The target is a secretion system C-terminal sorting domain-containing protein from Aequorivita.

Target sequence: MADLAGVNDNALANFSLSPNPASGRVNINTTVAGEKHVVVYDVLGKQVINTTVAGNELNISSLKAGVYMVSVTQNKVSATKKLIVQ

Starting minibinder sequence: SSLFDKLTDGMVRYFEAALEDEDPKELREDFRSMRDSFRDLLRENKIKREELEKIKTEVKKELKKEFKELSGEAEELLDEFWEYLFKAIEQ

Predicted complex (target, then binder):
Amino acid sequence: MADLAGVNDNALANFSLSPNPASGRVNINTTVAGEKHVVVYDVLGKQVINTTVAGNELNISSLKAGVYMVSVTQNKVSATKKLIVQ
Amino acid sequence: SSLFDKLTDGMVRYFEAALEDEDPKELREDFRSMRDSFRDLLRENKIKREELEKIKTEVKKELKKEFKELSGEAEELLDEFWEYLFKAIEQ
Repeated sequence: MADLAGVNDNALANFSLSPNPASGRVNINTTVAGEKHVVVYDVLGKQVINTTVAGNELNISSLKAGVYMVSVTQNKVSATKKLIVQ
Repeated sequence: SSLFDKLTDGMVRYFEAALEDEDPKELREDFRSMRDSFRDLLRENKIKREELEKIKTEVKKELKKEFKELSGEAEELLDEFWEYLFKAIEQ
């Protein structure tokens, strides 16, 4: 019973960004600890950040205020969430 | 691809992300942030009313593929979003 639930769990099932809105920095919260590959896109789909983070913190100080898509890949699983930067 | 395609795709992506949000109170804030970002982009690119009408038509078409029916609140927010943008590019 528990093994089926554990085997099917997605590393990004509880993926979240906090705070959102954010400025300067944002935490990328995932189920599994470890490195995350992070790509941030602007509203036209241009990559404005492409980096690997070892912990949970992403530096967004380079981003202008606006709406972005944050794509996270961890353990070959990918998910995307909207980020509002102030 | 063309500016029309980029704007249409961008709006679709962000509407889909916002509409997948389970928290209704955050949905209104999301739409306001999206409208402000797209307003600035539309003004910077001097998008005219006719062009925005075409973008709206294509975005609604694409959203229907993913969301067969939208909640009443989501429909209201979309109506407000479009009304705001049309007014904003006329100024």

All structures here are computed, and the effect of each substitution is inferred from a predicted interface rather than measured.

## Mutant 1: positions 14 and 45

Changing the binder's Tyr14 to Met and Asn45 to His increases predicted affinity. The starting design cannot be placed reliably on the target, but this mutant can. Met14, in helix 1, lies against the target's Val43, Val67, Tyr68 and Met69, while His45, in helix 2, only grazes target Leu44. A flexible, nonpolar side chain plausibly suits this hydrophobic patch, although the two effects cannot be separated. The mutant becomes the incumbent, the best design so far and the parent of the next.

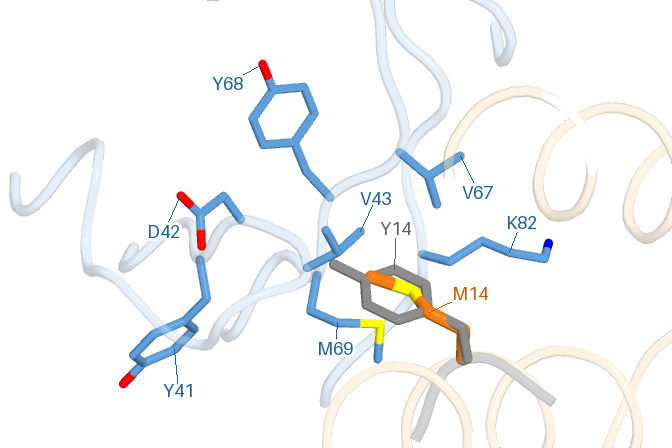
Tyr14 to Met among target Val43, Val67, Tyr68 and Met69, with the old side chain gray, the new one orange and target residues blue. Dashes in these pictures mark polar contacts in a single prediction; a bond that most other predictions lack is treated as absent in the text.

## Mutant 2: positions 30 and 33

With Asp30 to Ser and Ser33 to Ala, both in helix 2, predicted affinity increases. Position 30 still rests against target Lys82, trading a salt bridge for a hydrogen bond. Ala33 meets target Ile84 as the serine did, while binder Ser37 loses its packing against target Val67. Removing a hydroxyl beside the nonpolar isoleucine may account for the gain, though neither substitution is tested alone. Both are carried forward.

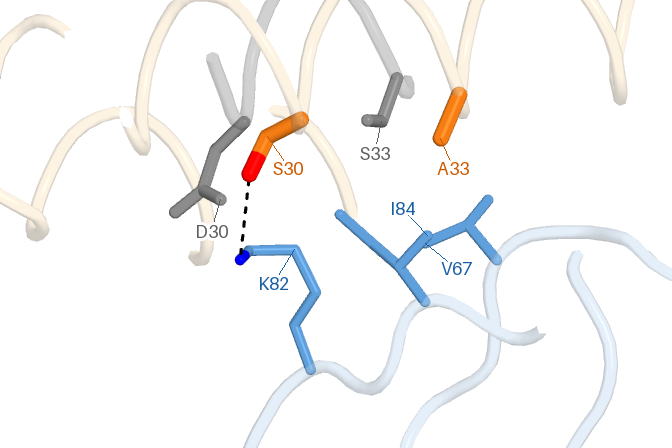
Asp30 to Ser and Ser33 to Ala beside target Val67, Lys82 and Ile84.

## Mutant 3: positions 14 and 33

Met14 to Glu, together with Ala33 to Ser, sharply decreases predicted affinity. The model no longer finds a dependable binding arrangement. Both side chains had faced nonpolar target surface: Met14 the patch around Val67, and Ala33 the side chain of Ile84. Burying a carboxylate is costly, so Glu14 is the likelier cause, especially as Ser33 was compatible with docking in mutant 1. The incumbent stays.

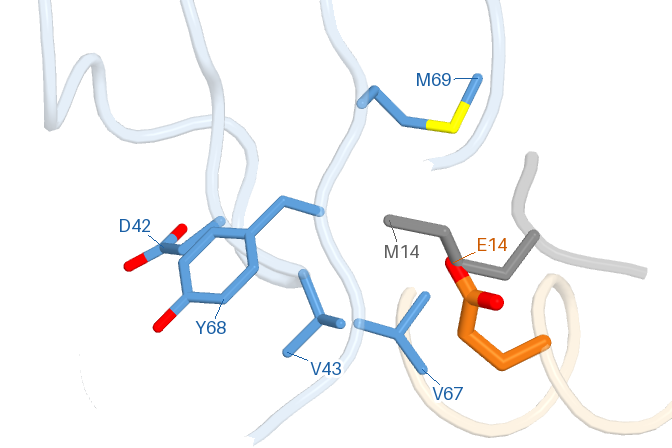
Met14 to Glu near target Val43, Val67, Tyr68 and Met69.

## Mutant 4: positions 29 and 41

Substituting Glu29 to Ala and Leu41 to Ala in helix 2 brings a large increase in predicted affinity. Glu29 had brushed target Pro21 and Ile84, whereas Ala29 makes no lasting contact. Leu41 had pressed against target Val43 and Leu44, whereas Ala41 just reaches Val43. Binder Arg13 also loses a hydrogen bond to the Val43 backbone, and Ser30 its packing against target Lys82. These losses do not explain the gain; perhaps smaller side chains let the helix settle more comfortably. This mutant is the new incumbent.

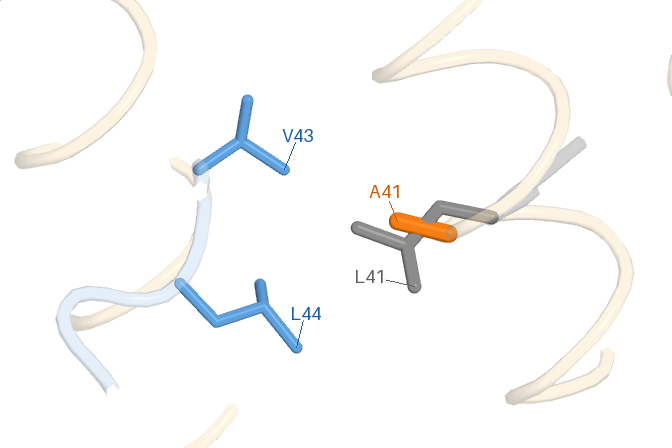
Leu41 to Ala next to target Val43 and Leu44.

## Mutant 5: position 38

The single substitution Phe38 to Leu, in helix 2, decreases predicted affinity steeply. Either residue contacts target Val43, and binder Ser30 even regains its packing against target Lys82, so the contacts leave the drop unexplained. The larger, flat ring may fill the space beside Val43 better, or may brace the binder's own helices. Hydrophobicity alone appears insufficient here, and Phe38 is retained.

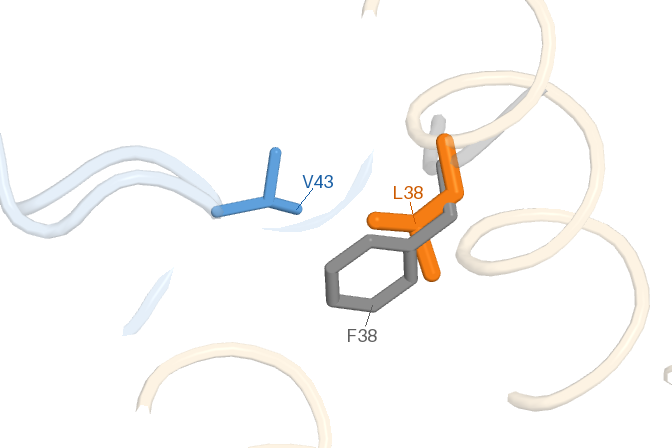
Phe38 to Leu beside target Val43.

## Mutant 6: positions 14 and 37

When Met14 to Trp is combined with Ser37 to Asp, predicted affinity decreases greatly. No reliable complex emerges. In the incumbent, Met14 spans the hydrophobic patch and reaches target Lys82, while Ser37, in helix 2, hydrogen-bonds to the backbone of target Val67. Tryptophan may be too bulky, and aspartate would bring a charge close to the target's strand. Either could be responsible, and neither is kept.

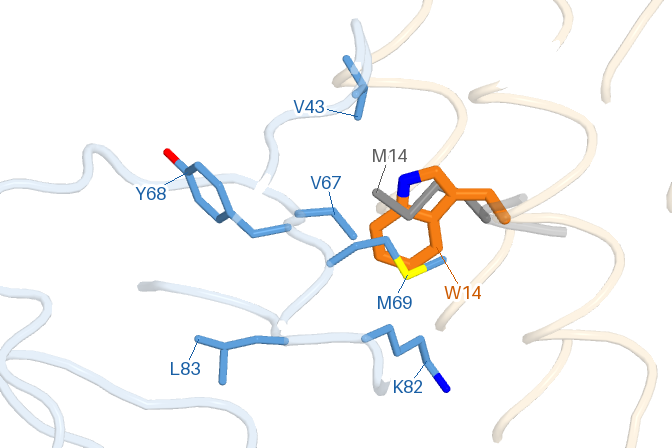
Met14 to Trp near target Val43, Val67, Tyr68, Met69 and Lys82.

## Mutant 7: positions 47 and 65

Ile47 to Val and Lys65 to Glu leave predicted affinity essentially unchanged. Binder position 47 lies in a loop and position 65 in helix 3, and neither engages the target consistently before or after. Even a charge reversal passes unnoticed, presumably because it falls outside the interface. The incumbent stands.

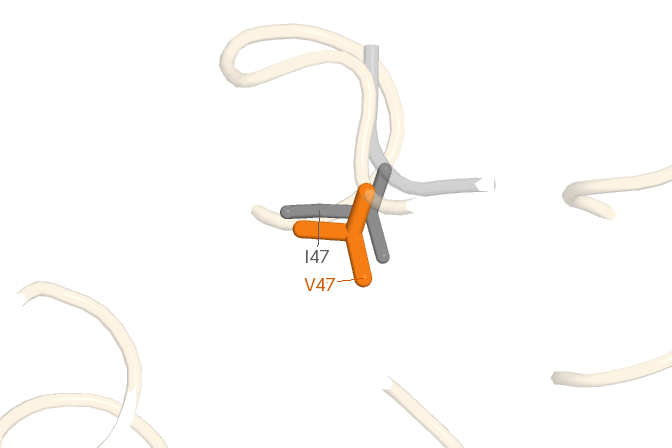
Ile47 to Val, with no target residue near enough to draw.

## Mutant 8: positions 7 and 37

Predicted affinity decreases sharply with Leu7 to Lys and Ser37 to Phe. The binder's placement becomes uncertain. Leu7, in helix 1, had made a nonpolar contact with target Leu44, which a charged lysine would match poorly. Phenylalanine cannot reproduce the hydrogen bond from Ser37 to the target's Val67 backbone, and it needs much more room. Both mutants that replace Ser37 lose their docking, suggesting a need for a small polar residue, but each carries another substitution. This pair is discarded.

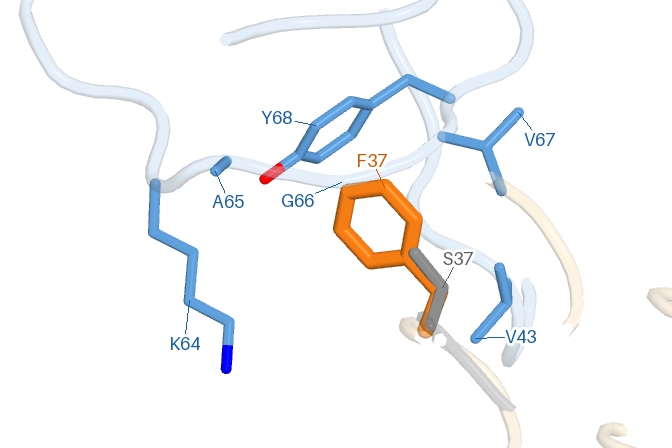
Ser37 to Phe, overlaid on the earlier design's pose, near target Val43, Gly66, Val67 and Tyr68.

## Mutant 9: position 14

On its own, Met14 to Phe increases predicted affinity. The ring touches the same target residues as the methionine: Val43, Val67, Tyr68, Met69 and Lys82. The likely gain is therefore in fit, with a rigid, flat side chain covering the patch more fully. Phenylalanine also lacks the hydroxyl of the original tyrosine, which may have been awkward on this nonpolar surface. Phe14 joins the incumbent.

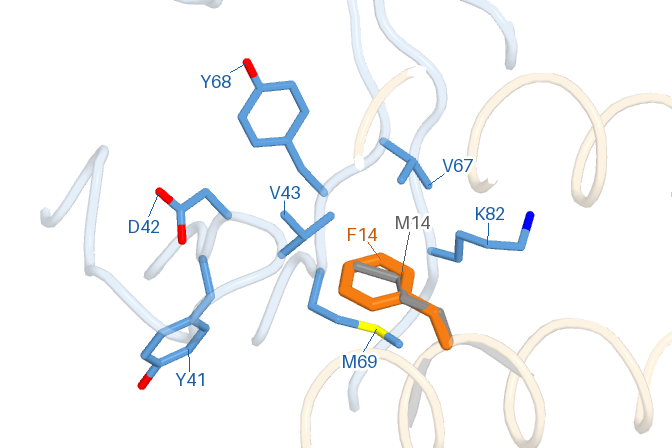
Met14 to Phe against target Val43, Val67, Tyr68, Met69 and Lys82.

## Mutant 10: positions 14 and 41

A large decrease in predicted affinity follows Phe14 to Glu and Ala41 to Tyr. Glu14 keeps only target Val43 among the ring's partners, and binder Met34 loses target Val67. Tyr41, previously a marginal alanine, hydrogen-bonds to target Asp42 and leans on it and Leu44. Binder Arg13 recovers its hydrogen bond to the target's Val43 backbone, while Ala33 and Ser37 pick up target Gly66 and Val43, respectively. These additions apparently cannot replace the central hydrophobic packing, and the incumbent is unchanged.

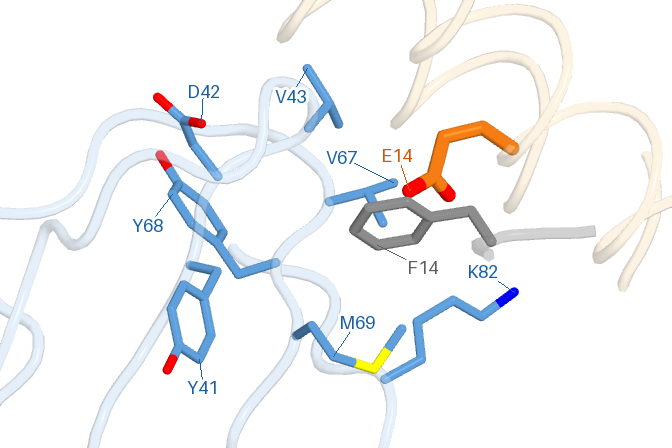
Phe14 to Glu near target Val43, Val67, Tyr68, Met69 and Lys82.

## Mutant 11: positions 10 and 14

Pairing Gly10 to Val with Phe14 to Trp decreases predicted affinity drastically. The model cannot settle on a bound position. Gly10, one helical turn from Phe14, had skimmed target Val43, so a branched side chain there may hold helix 1 away. Tryptophan may again overfill the patch at position 14, although it is never tested alone. Both substitutions are dropped.

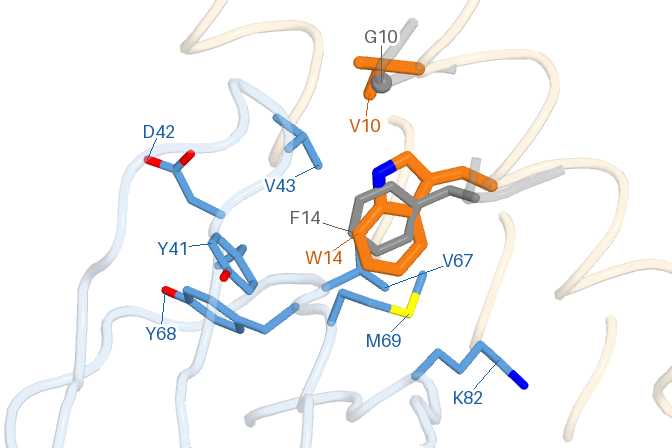
Gly10 to Val and Phe14 to Trp near target Val43, Val67, Tyr68 and Met69.

## Mutant 12: positions 6 and 33

For Lys6 to Val with Ala33 to Val, predicted affinity decreases. Lys6, in helix 1, had only skirted target Val43 and Leu44, whereas Val6 sits against Leu44, as binder Ala41 now does. Val33 adds target Gly66 and Val67 to the existing Ile84 contact. More contact need not mean a better fit: valine may crowd position 33, and its branched side chain favors helices less than either residue it replaces. The incumbent is retained.

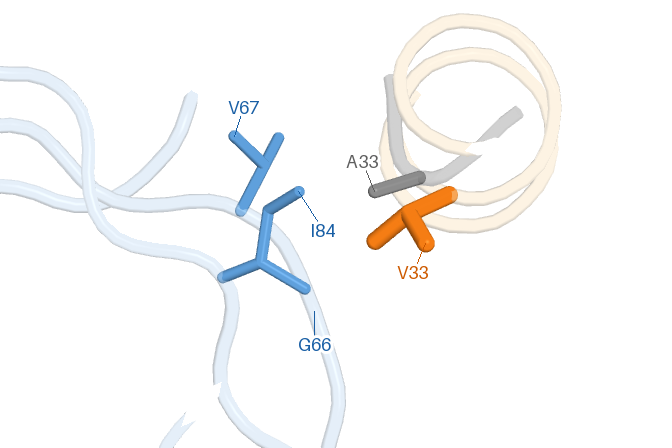
Ala33 to Val beside target Gly66, Val67 and Ile84.

## Mutant 13: positions 5 and 67

Asp5 to Glu and Phe67 to Leu make no appreciable difference to predicted affinity. Neither binder position, one in helix 1 and the other in a loop, has a persistent target partner in either design. Both substitutions also preserve the general chemistry of the side chain. Neither is adopted.

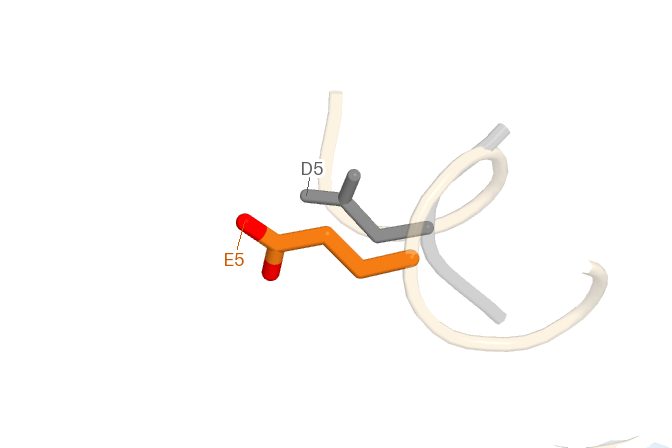
Asp5 to Glu, with no target residue within drawing range.

## Mutant 14: positions 30 and 34

Replacing Ser30 with Met and Met34 with Gly causes predicted affinity to decrease severely. Met30 gives up the hydrogen bond to target Lys82 and lies across Val67, Lys82 and Ile84. Gly34 retains only a trace of the methionine's contact with target Val67. Although binder Ser37 gains target Val43, Phe14 loses Val43, Tyr68 and Met69. Added bulk at one position and a gap at the other may shift the binder and unseat its ring, and glycine could also weaken helix 2. The incumbent holds.

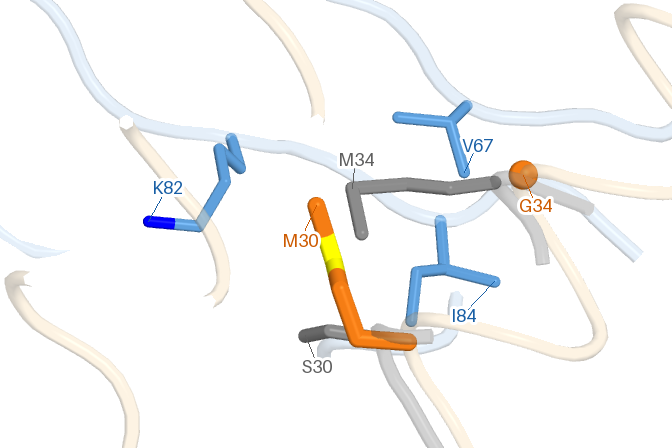
Ser30 to Met and Met34 to Gly near target Val67, Lys82 and Ile84.

## Mutant 15: positions 7 and 41

Predicted affinity stays about level with Leu7 to Val and Ala41 to Glu. Val7 preserves the nonpolar contact with target Leu44. Glu41 also reaches Leu44 but brings its negative charge near target Asp42, and binder Ser37 gains target Val43. The added packing may offset the repulsion, or this edge of the interface may simply be tolerant. The pair is not carried forward.

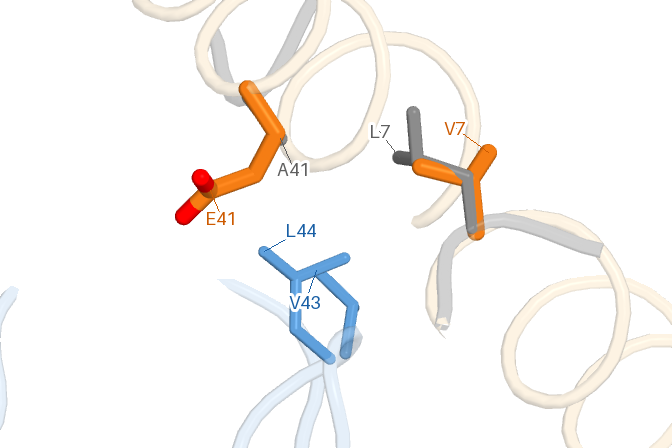
Leu7 to Val and Ala41 to Glu beside target Val43 and Leu44.

## Mutant 16: positions 7 and 18

Introducing Leu7 to Met and Ala18 to Phe in helix 1 decreases predicted affinity. Met7 still meets target Leu44, which binder Ala41 now contacts too. Ala18 had scarcely reached target Lys82, whereas Phe18 covers Val67, Lys82 and Ile84. Meanwhile, binder Phe14 loses Lys82, Ser30 loses its hydrogen bond to that lysine, and Ala33 loses Ile84. The new ring seems to compete for surface that is already well used. The incumbent remains.

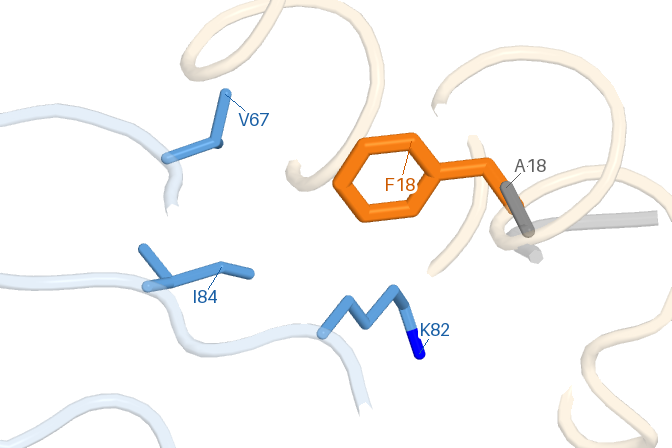
Ala18 to Phe against target Val67, Lys82 and Ile84.

## Mutant 17: positions 33 and 38

Ala33 to Ser with Phe38 to Ala produces a steep decrease in predicted affinity. No trustworthy docking remains. Serine returns a hydroxyl to the neighborhood of target Ile84, and alanine removes the ring that met target Val43. Since even leucine serves poorly at position 38, loss of the ring is probably the main cause. Neither substitution is kept.

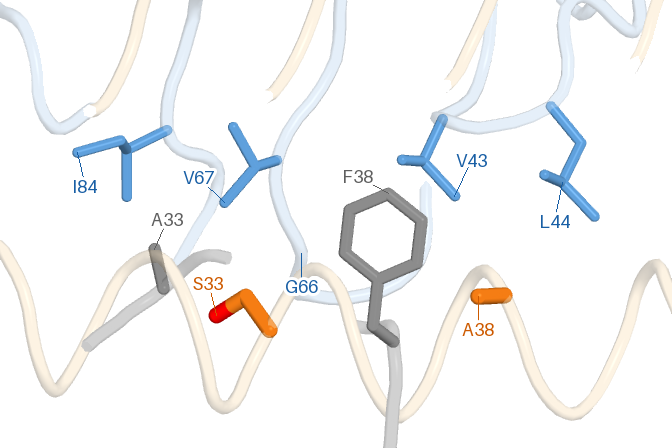
Ala33 to Ser and Phe38 to Ala near target Val43, Val67 and Ile84.

## What the predictions favor

The best design is mutant 9, with a confidently modelled interface and a predicted affinity far above that of the starting design. It carries Tyr14 to Phe, Glu29 to Ala, Asp30 to Ser, Ser33 to Ala, Leu41 to Ala and Asn45 to His.

Final sequence: SSLFDKLTDGMVRFFEAALEDEDPKELRASFRAMRDSFRDALREHKIKREELEKIKTEVKKELKKEFKELSGEAEELLDEFWEYLFKAIEQ

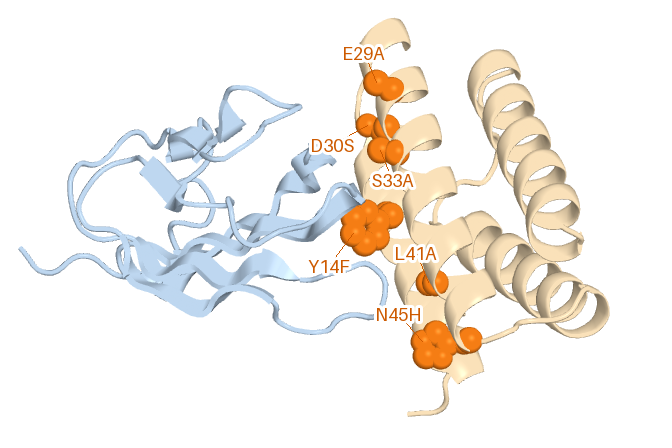
The final complex, with the target pale blue, the binder pale orange and side chains that differ from the start as orange spheres.

The predictions favor a binder that covers the target's hydrophobic strand surface around Val67, Tyr68 and Met69, together with the loop bearing Val43 and Leu44. Binder position 14 is central and does best with phenylalanine, followed by methionine. Phe38 against target Val43 is preferred even to leucine. Nonpolar side chains at binder positions 7 and 34 meet target Leu44 and Val67, respectively, while binder Arg13 and Ala17 rest on target Met69.

Around these, small residues appear to suit the target. Serines at binder positions 30 and 37 hydrogen-bond to target Lys82 and the Val67 backbone, and Ala33 fits against target Ile84. Alanines at 29 and 41 help as a pair, although 41 also tolerates glutamate.

The clearest thing to avoid is losing the ring at binder position 38. Evidence from paired substitutions also argues against glutamate or tryptophan at 14, charge at 7 or 37, glycine at 34, and added bulk at 10, 18, 30, 33 or 37. Extra contacts are not favored when they displace those that already fit.